Substitutions in a minibinder against Tenacibaculum arginyl-tRNA synthetase

The target was arginyl-tRNA synthetase from Tenacibaculum.

Target sequence: MLFNITYTDKDDLAEINSLVGKPISFIQSLRLRGVGSGRMIVEEVSANLQKILTKVNELDYGSIELRPNGVIVYITKQMRRFCLVVPYYKLVVFNDTFFSIHSDNSFIRFRKDIKFKENKKFIDKMMNLKGVKTQNHFL

Starting minibinder sequence: LLKLYEEHGITEDTEIGRAVYNALFQAAEDEGYDIKDNREKLKKQFWALLEYYGEEAFDALEKIRKAVEAGDRKAARKYLKEFDRLEKKNQ

The predicted pose of the binder on its target:
Amino acid sequence: MLFNITYTDKDDLAEINSLVGKPISFIQSLRLRGVGSGRMIVEEVSANLQKILTKVNELDYGSIELRPNGVIVYITKQMRRFCLVVPYYKLVVFNDTFFSIHSDNSFIRFRKDIKFKENKKFIDKMMNLKGVKTQNHFL
Amino acid sequence: LLKLYEEHGITEDTEIGRAVYNALFQAAEDEGYDIKDNREKLKKQFWALLEYYGEEAFDALEKIRKAVEAGDRKAARKYLKEFDRLEKKNQ
Repeated sequence: MLFNITYTDKDDLAEINSLVGKPISFIQSLRLRGVGSGRMIVEEVSANLQKILTKVNELDYGSIELRPNGVIVYITKQMRRFCLVVPYYKLVVFNDTFFSIHSDNSFIRFRKDIKFKENKKFIDKMMNLKGVKTQNHFL
Repeated sequence: LLKLYEEHGITEDTEIGRAVYNALFQAAEDEGYDIKDNREKLKKQFWALLEYYGEEAFDALEKIRKAVEAGDRKAARKYLKEFDRLEKKNQ
């Protein structure tokens, strides 16, 4: 589910937290050695997202935040900020020529450039959390 | 808690704000957590988490700060474990 988060809206924050949980606690984030990815270049988004994000020939940047029950994919476009909120049970990840996050009919595809290698440990953490939460059905 | 800090002009760049997270980070380093390479990122994350903390968490953070300022590293680590337990209750 996509949100415009350029300005904070309490109702949107409550809905985000209901979908993927509150932010991971500070001490738990230390145990995980961080809960955010490095910045990635957005290569492409699905057609439904492109209508909202506006098609431009500029580099767009994104990152991913881990939550207890899913992930938040942030996109910064000029002075606007958006996030795609993806519960783990809807999360599908492709990591081949591109690194892509899929949820239902939506996707965000990231370029695998030289800095992308810095995200290997983050991706491993994300896949582990997804595996644990989906298998155990503890939500 | 973040709202209370903002009402009194306390931010991550103020002396009091720095004292809070520096004490927390000192206690965490003493407990063996790796802070060095992620300090700036962890500072931003901590500050963003203040909105989710209640009165009990605020009291625990103040105990850590006071213990660190007194040089009582053993007490600071004890209070860090209390803070950890309080965070788990809120998840």

Every structure and effect described here was predicted by computer, with nothing measured in a lab.

The Ile35Tyr + Phe46Asp variant fell far short of the starting design in predicted binding. Binder Ile35, in a loop, had rested against target Leu30, and binder Phe46, in helix 3, against target Phe26. The variant could not be placed reliably on the target, so its new contacts were unknown. Burying a charged aspartate beside a phenyl ring is generally costly, though the bulkier tyrosine may also have fitted poorly. The starting sequence remained the working design, the base for each new variant.

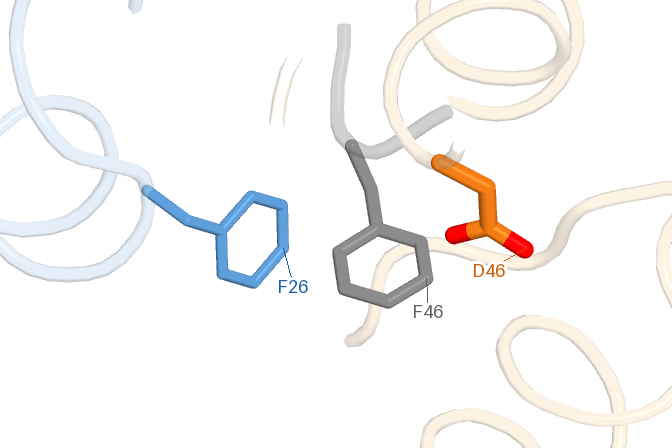
Phe46Asp beside target Phe26, overlaid on the earlier pose, with the old side chain gray, the new one orange and the target blue. The close-ups each come from a single predicted structure, whose polar contacts are dashed; some don't hold up in repeat predictions, and the text doesn't count them.

Under Lys3Gln + Gln45Tyr, modelled binding was far worse, and the pair was dropped. Binder Lys3, in a loop, had made no lasting contact, whereas Gln45, in helix 3, had hydrogen-bonded to target Ser29. No dependable complex emerged. The tyrosine was the likelier cause, since its rigid ring cannot put a polar group where a flexible glutamine does.

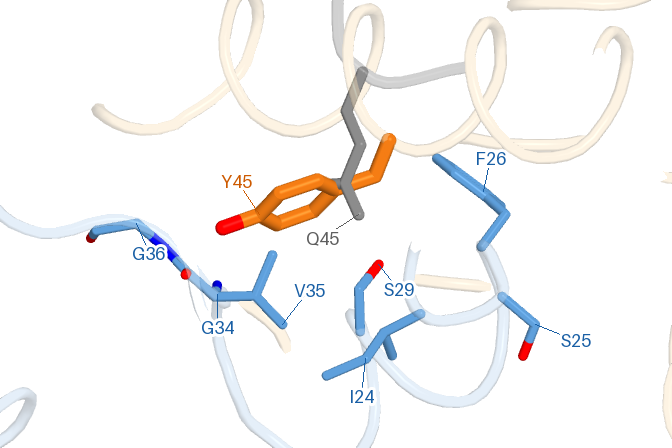
Gln45Tyr overlaid on the earlier pose, with target residues including Ile24, Phe26 and Ser29.

The predicted affinity of Asp84Leu + Glu87Leu was classed as severely compromised. In binder helix 5, Asp84 had touched target Ile27 and formed a salt bridge with target Arg31. Binder Glu87 had lain against target Ser25 and Phe26 and hydrogen-bonded to the target backbone at Phe26 and Ile27. Leucine side chains can make neither kind of polar bond, which may explain why no convincing binding mode was found. Both acids stayed.

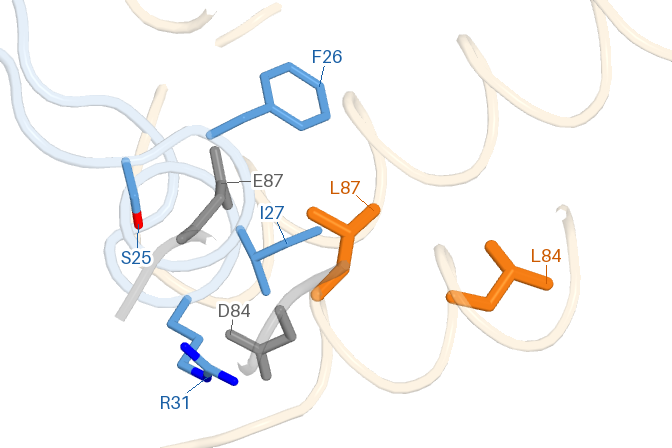
Asp84Leu + Glu87Leu overlaid on the earlier pose, with target Ser25, Phe26, Ile27 and Arg31.

Leu42Tyr + Lys88Glu was predicted to be strongly affinity-enhancing and became the working design. In binder helix 3, Leu42 had packed against target Phe26 and Leu30. Tyrosine kept both contacts, reached target Gly34 and hydrogen-bonded to its backbone. In binder helix 5, Lys88 had held a positive charge near target Arg31, and glutamate turned that likely repulsion into a salt bridge. Either substitution could have driven the gain, which came despite the loss of a salt bridge between binder Asp34 and target Arg33.

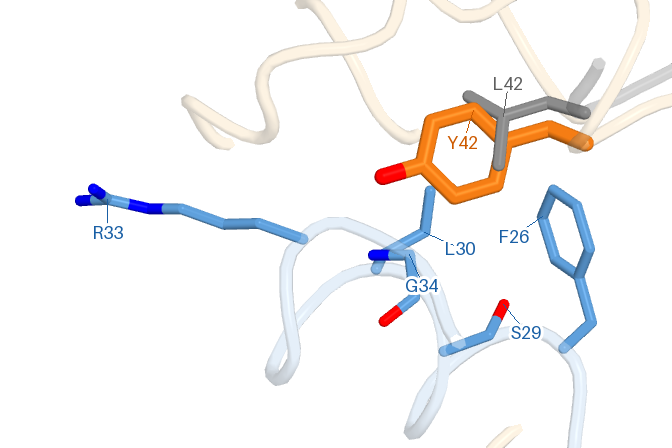
Leu42Tyr with target Phe26, Ser29, Leu30, Arg33 and Gly34.

The Ala28Leu + Glu88Lys variant, built from this new working design, was predicted to be the weaker binder and was set aside. In binder helix 2, Ala28 had only grazed target Leu30, while leucine packed against both that residue and target Ile27. Binder Tyr33, Gln45 and Gln91 also gained contacts. However, lysine replaced the salt bridge to target Arg31 with a like charge, binder Tyr42 lost its hold on target Gly34, and binder Ile35 parted from target Leu30. The added packing apparently did not cover these losses.

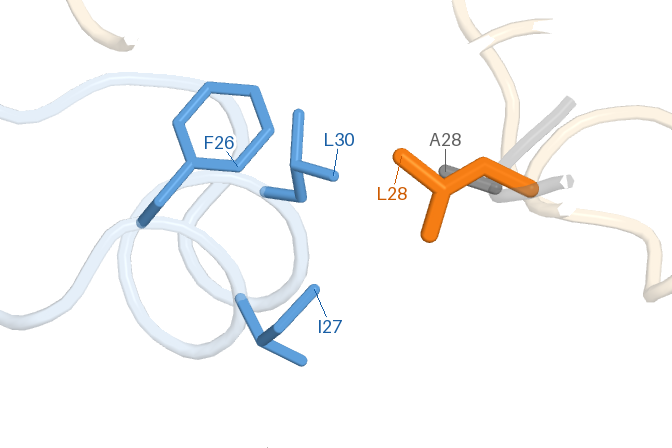
Ala28Leu with target Phe26, Ile27 and Leu30.

The Asp34Asn + Ala60Val variant greatly underperformed the working design in computed binding and was discarded. Neither binder Asp34, in a loop, nor Ala60, in helix 4, had a stable target contact in the working design, and the variant had no trustworthy placement. The contacts did not explain this result. Losing a negative charge near a basic target surface, or crowding the binder's fold with valine, were untested possibilities.

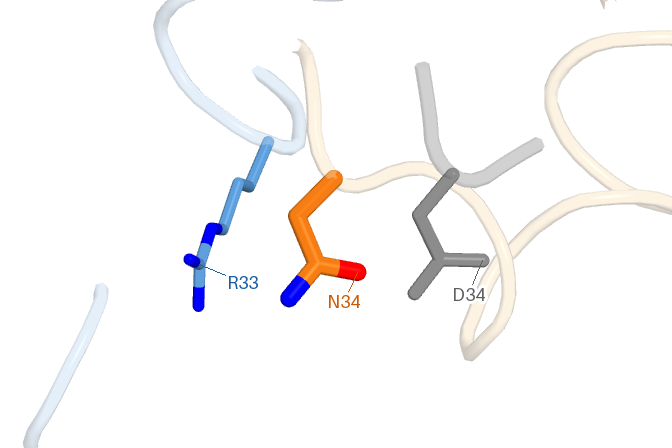
Asp34Asn with target Arg33.

With Tyr33Gln + Leu49His, binding was predicted to be much worse, and neither substitution was kept. The binder's loop residue Tyr33 had leaned on target Leu30 and Arg31. Binder Leu49, in helix 3, had covered the target stretch from Pro23 to Phe26. The new side chains could not be located with confidence, but both were more polar and probably less suited to this largely nonpolar packing.

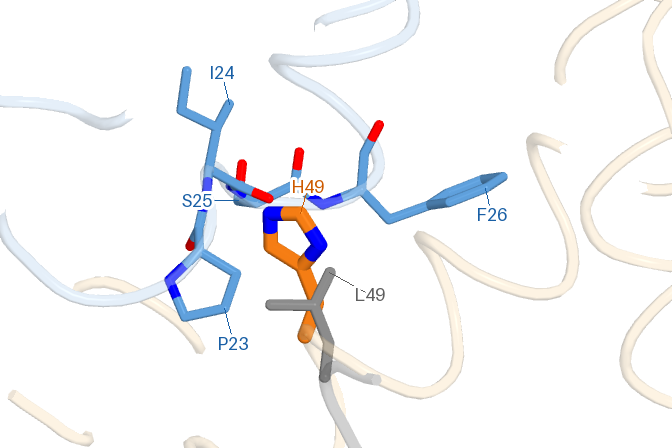
Leu49His overlaid on the earlier pose, with target Pro23, Ile24, Ser25 and Phe26.

For Lys3Ser + Tyr42Phe, predicted affinity was essentially unaltered, so the working design kept Lys3 and Tyr42. Binder position 3 had no persistent contact with either side chain. Phenylalanine at binder position 42 gave up the hydrogen bond to target Gly34 but still packed against target Phe26, Leu30 and Gly34, and also met Ser29 and Arg33. This suggested that the hydroxyl was dispensable as long as an aromatic ring filled the site.

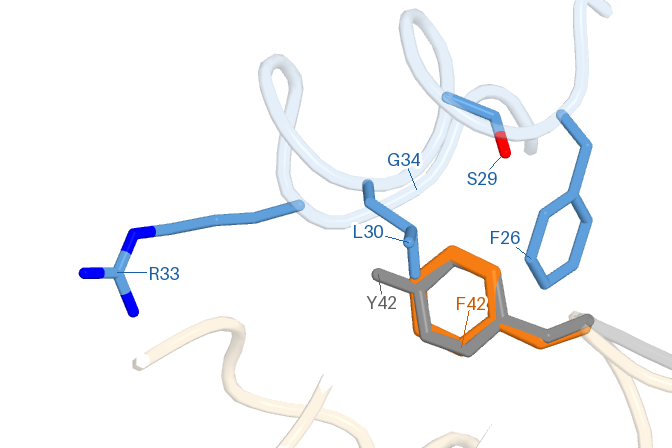
Tyr42Phe with target Phe26, Ser29, Leu30, Arg33 and Gly34.

Tyr42Thr + Glu87Ile was computed to be sharply affinity-reducing and was rejected. With no reliable complex to inspect, the explanation rested on what had been removed. Threonine was probably too short to span target Phe26, Leu30 and Gly34 as the ring had. Isoleucine, like the earlier leucine at binder position 87, could not accept hydrogen bonds from the target backbone at Phe26 and Ile27.

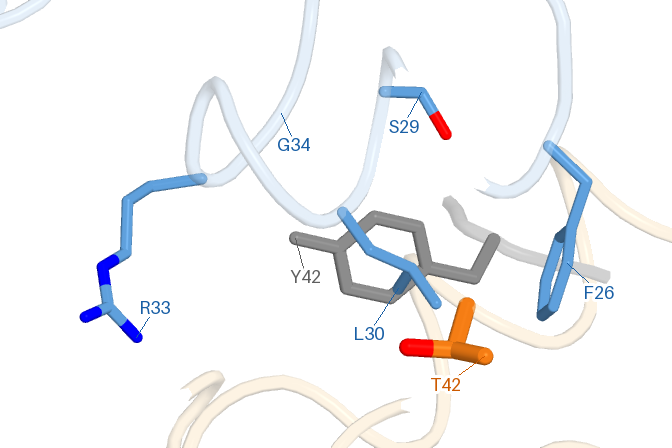
Tyr42Thr with target Phe26, Ser29, Leu30, Arg33 and Gly34.

The Asp84Thr + Glu88Gly variant was made from the same working design and modelled as by far the weaker binder, so it went no further. Both acids in binder helix 5 had formed salt bridges with target Arg31. The variant's position on the target was uncertain, but neither replacement carried a charge to pair with that arginine. Glycine may also have loosened the end of the helix.

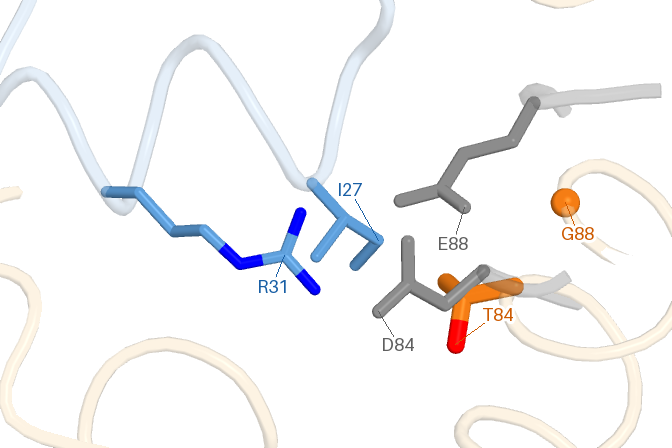
Asp84Thr + Glu88Gly overlaid on the earlier pose, with target Ile27 and Arg31.

The Ile10Leu + Thr11Ser variant roughly paralleled the working design in predicted binding and was not adopted. These binder loop positions made no consistent target contact before or after. Both substitutions also preserved side-chain character, one hydrophobic and the other small and hydroxyl-bearing, so they probably disturbed little.

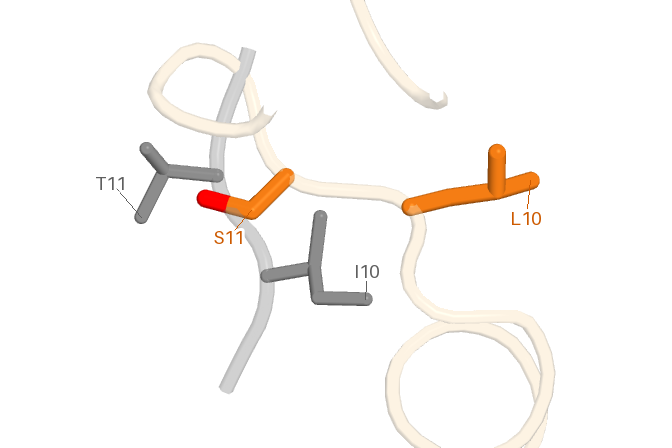
Ile10Leu + Thr11Ser, with the old binder overlaid on the new pose and no target residue close enough to draw.

Under Phe46Val + Glu88Trp, expected binding was far worse, and the working design stood. Binder Phe46 had packed against target Phe26, and binder Glu88 had paired with target Arg31. No clear bound arrangement was predicted. Valine kept position 46 hydrophobic but may have left a gap where the ring had been, while tryptophan put uncharged bulk in place of a salt-bridging acid. The two effects could not be separated.

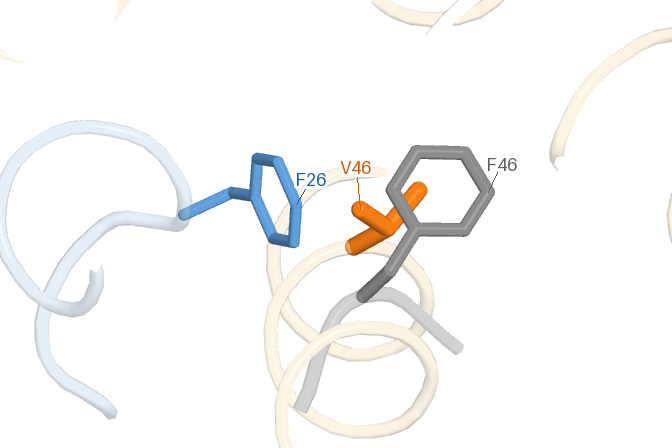
Phe46Val overlaid on the earlier pose, with target Phe26.

The modelled affinity of Tyr42Val + Gln91Phe was heavily compromised, and the pair was left behind. The variant had no well-defined place on the target. Valine, like threonine before it, offered a short, branched side chain where binder Tyr42 had reached across target Phe26, Leu30 and Gly34. At the binder's C-terminus, Gln91 had hydrogen-bonded to the backbone of target Pro23, a bond that a phenylalanine side chain cannot make. Either loss may have mattered.

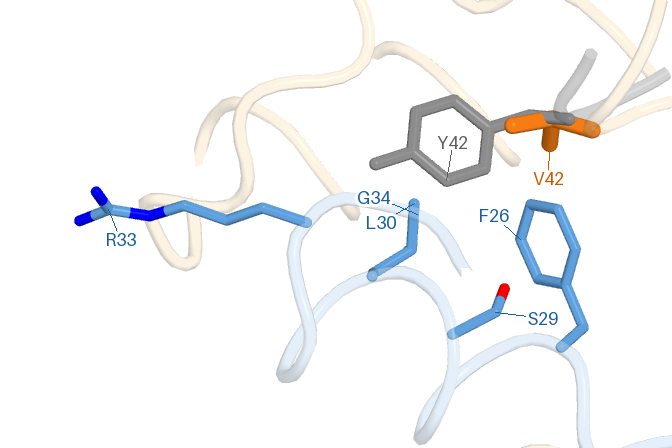
Tyr42Val overlaid on the earlier pose, with target Phe26, Ser29, Leu30, Arg33 and Gly34.

The prediction marked Tyr33Met + Ile35Phe as strongly affinity-reducing, and it was not carried forward. Both binder loop residues had touched target Leu30, with Tyr33 also meeting target Arg31. Although both replacements were hydrophobic, no credible complex formed in the model. This hinted that the loop needed particular side-chain shapes as well as nonpolar surface.

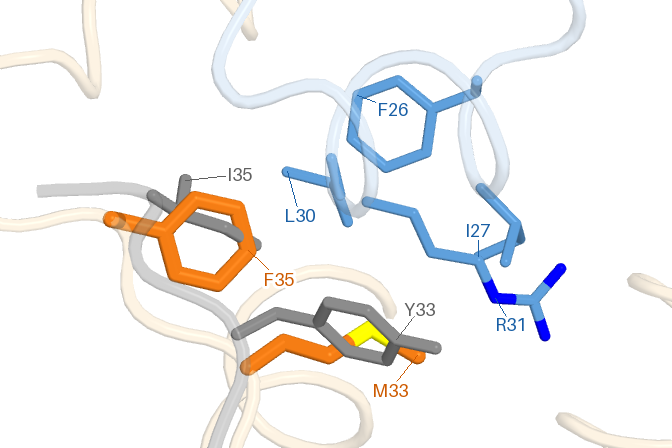
Tyr33Met + Ile35Phe with target Phe26, Ile27, Leu30 and Arg31.

Built from the working design, Phe46Val + Asp84Thr was predicted to be a much weaker binder and was dropped. It removed the binder's ring against target Phe26 at position 46 and one of its salt bridges to target Arg31, and its own contacts could not be determined. Each substitution had already appeared in another poorly faring pair. That cast suspicion on both, although neither had been tried alone.

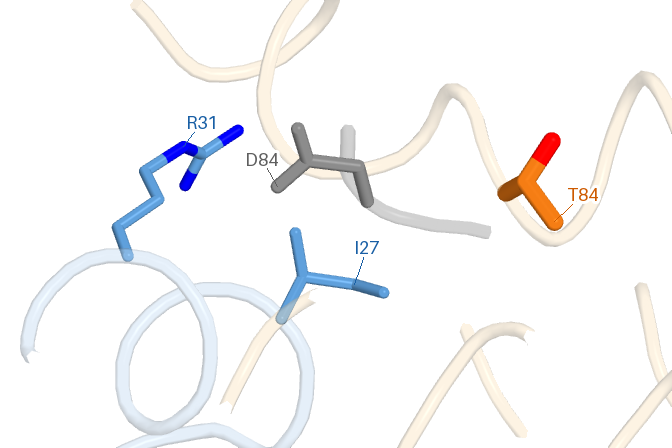
Asp84Thr overlaid on the earlier pose, with target Ile27 and Arg31.

The His8Arg + Tyr21Met variant outperformed the working design in predicted binding and replaced it. Binder position 8, in helix 1, and position 21, in helix 2, had no sustained target contact before or after, so the contacts did not account for the gain. An indirect effect on the binder's own helices was possible, but neither substitution could be credited individually.

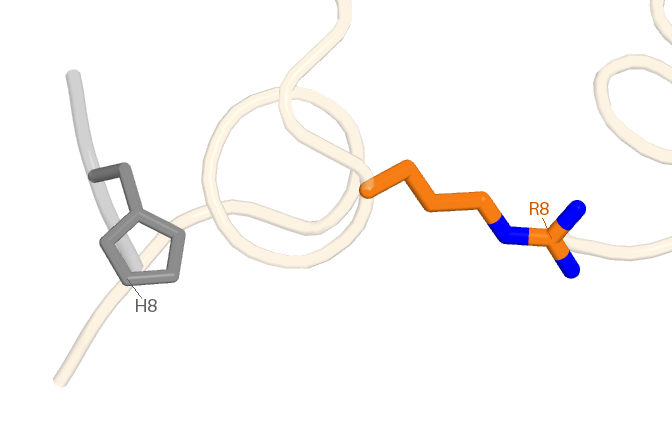
His8Arg, with the old binder overlaid on the new pose and no target residue close enough to draw.

The best design overall carried His8Arg + Tyr21Met + Leu42Tyr + Lys88Glu. Its predicted binding was far better than that of the starting design, and its interface was modelled with confidence.

Final minibinder sequence: LLKLYEERGITEDTEIGRAVMNALFQAAEDEGYDIKDNREKYKKQFWALLEYYGEEAFDALEKIRKAVEAGDRKAARKYLKEFDRLEEKNQ

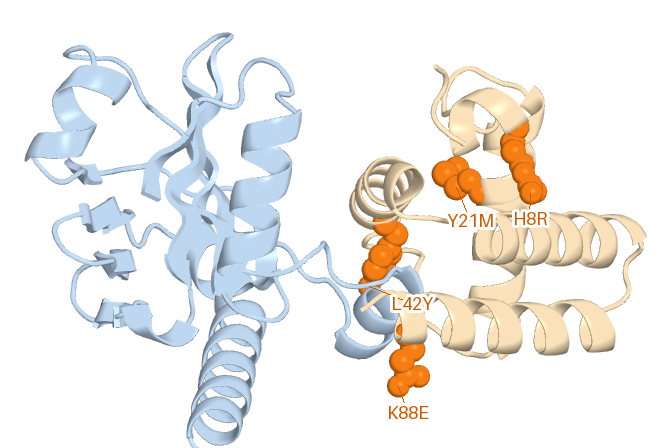
The whole final complex, with the target pale blue, the binder pale orange and the side chains that differ from the start as orange spheres.

The predictions favored a binder that surrounded target Phe26, Ile27 and Leu30 with well-fitted hydrophobic side chains. Binder Leu24, Phe25, Tyr42, Phe46 and Leu49 gathered around target Phe26, binder Tyr33, Ile35 and Tyr42 covered target Leu30, and binder Phe83 met target Ile27. The best variants had an aromatic ring at binder position 42, with tyrosine and phenylalanine appearing about equally suitable.

Around that patch, the predictions favored matched polar groups. These included acids at binder positions 84 and 88 near target Arg31, although only Asp84 retained its salt bridge in the final model, and binder Glu87 at the target backbone of Phe26 and Ile27. Binder Gln45 and Gln91 hydrogen-bonded to the target backbone at Ile24 and Pro23, respectively, and binder Tyr52 to target Asn17.

Because substitutions came in pairs, the features to avoid were inferred. On the binder, they were a positive charge facing target Arg31, loss of the helix 5 acids, small side chains at positions 42 or 46, polar replacements in the hydrophobic patch, a bulky ring at position 45, and reshaping of the Tyr33 and Ile35 loop contacts.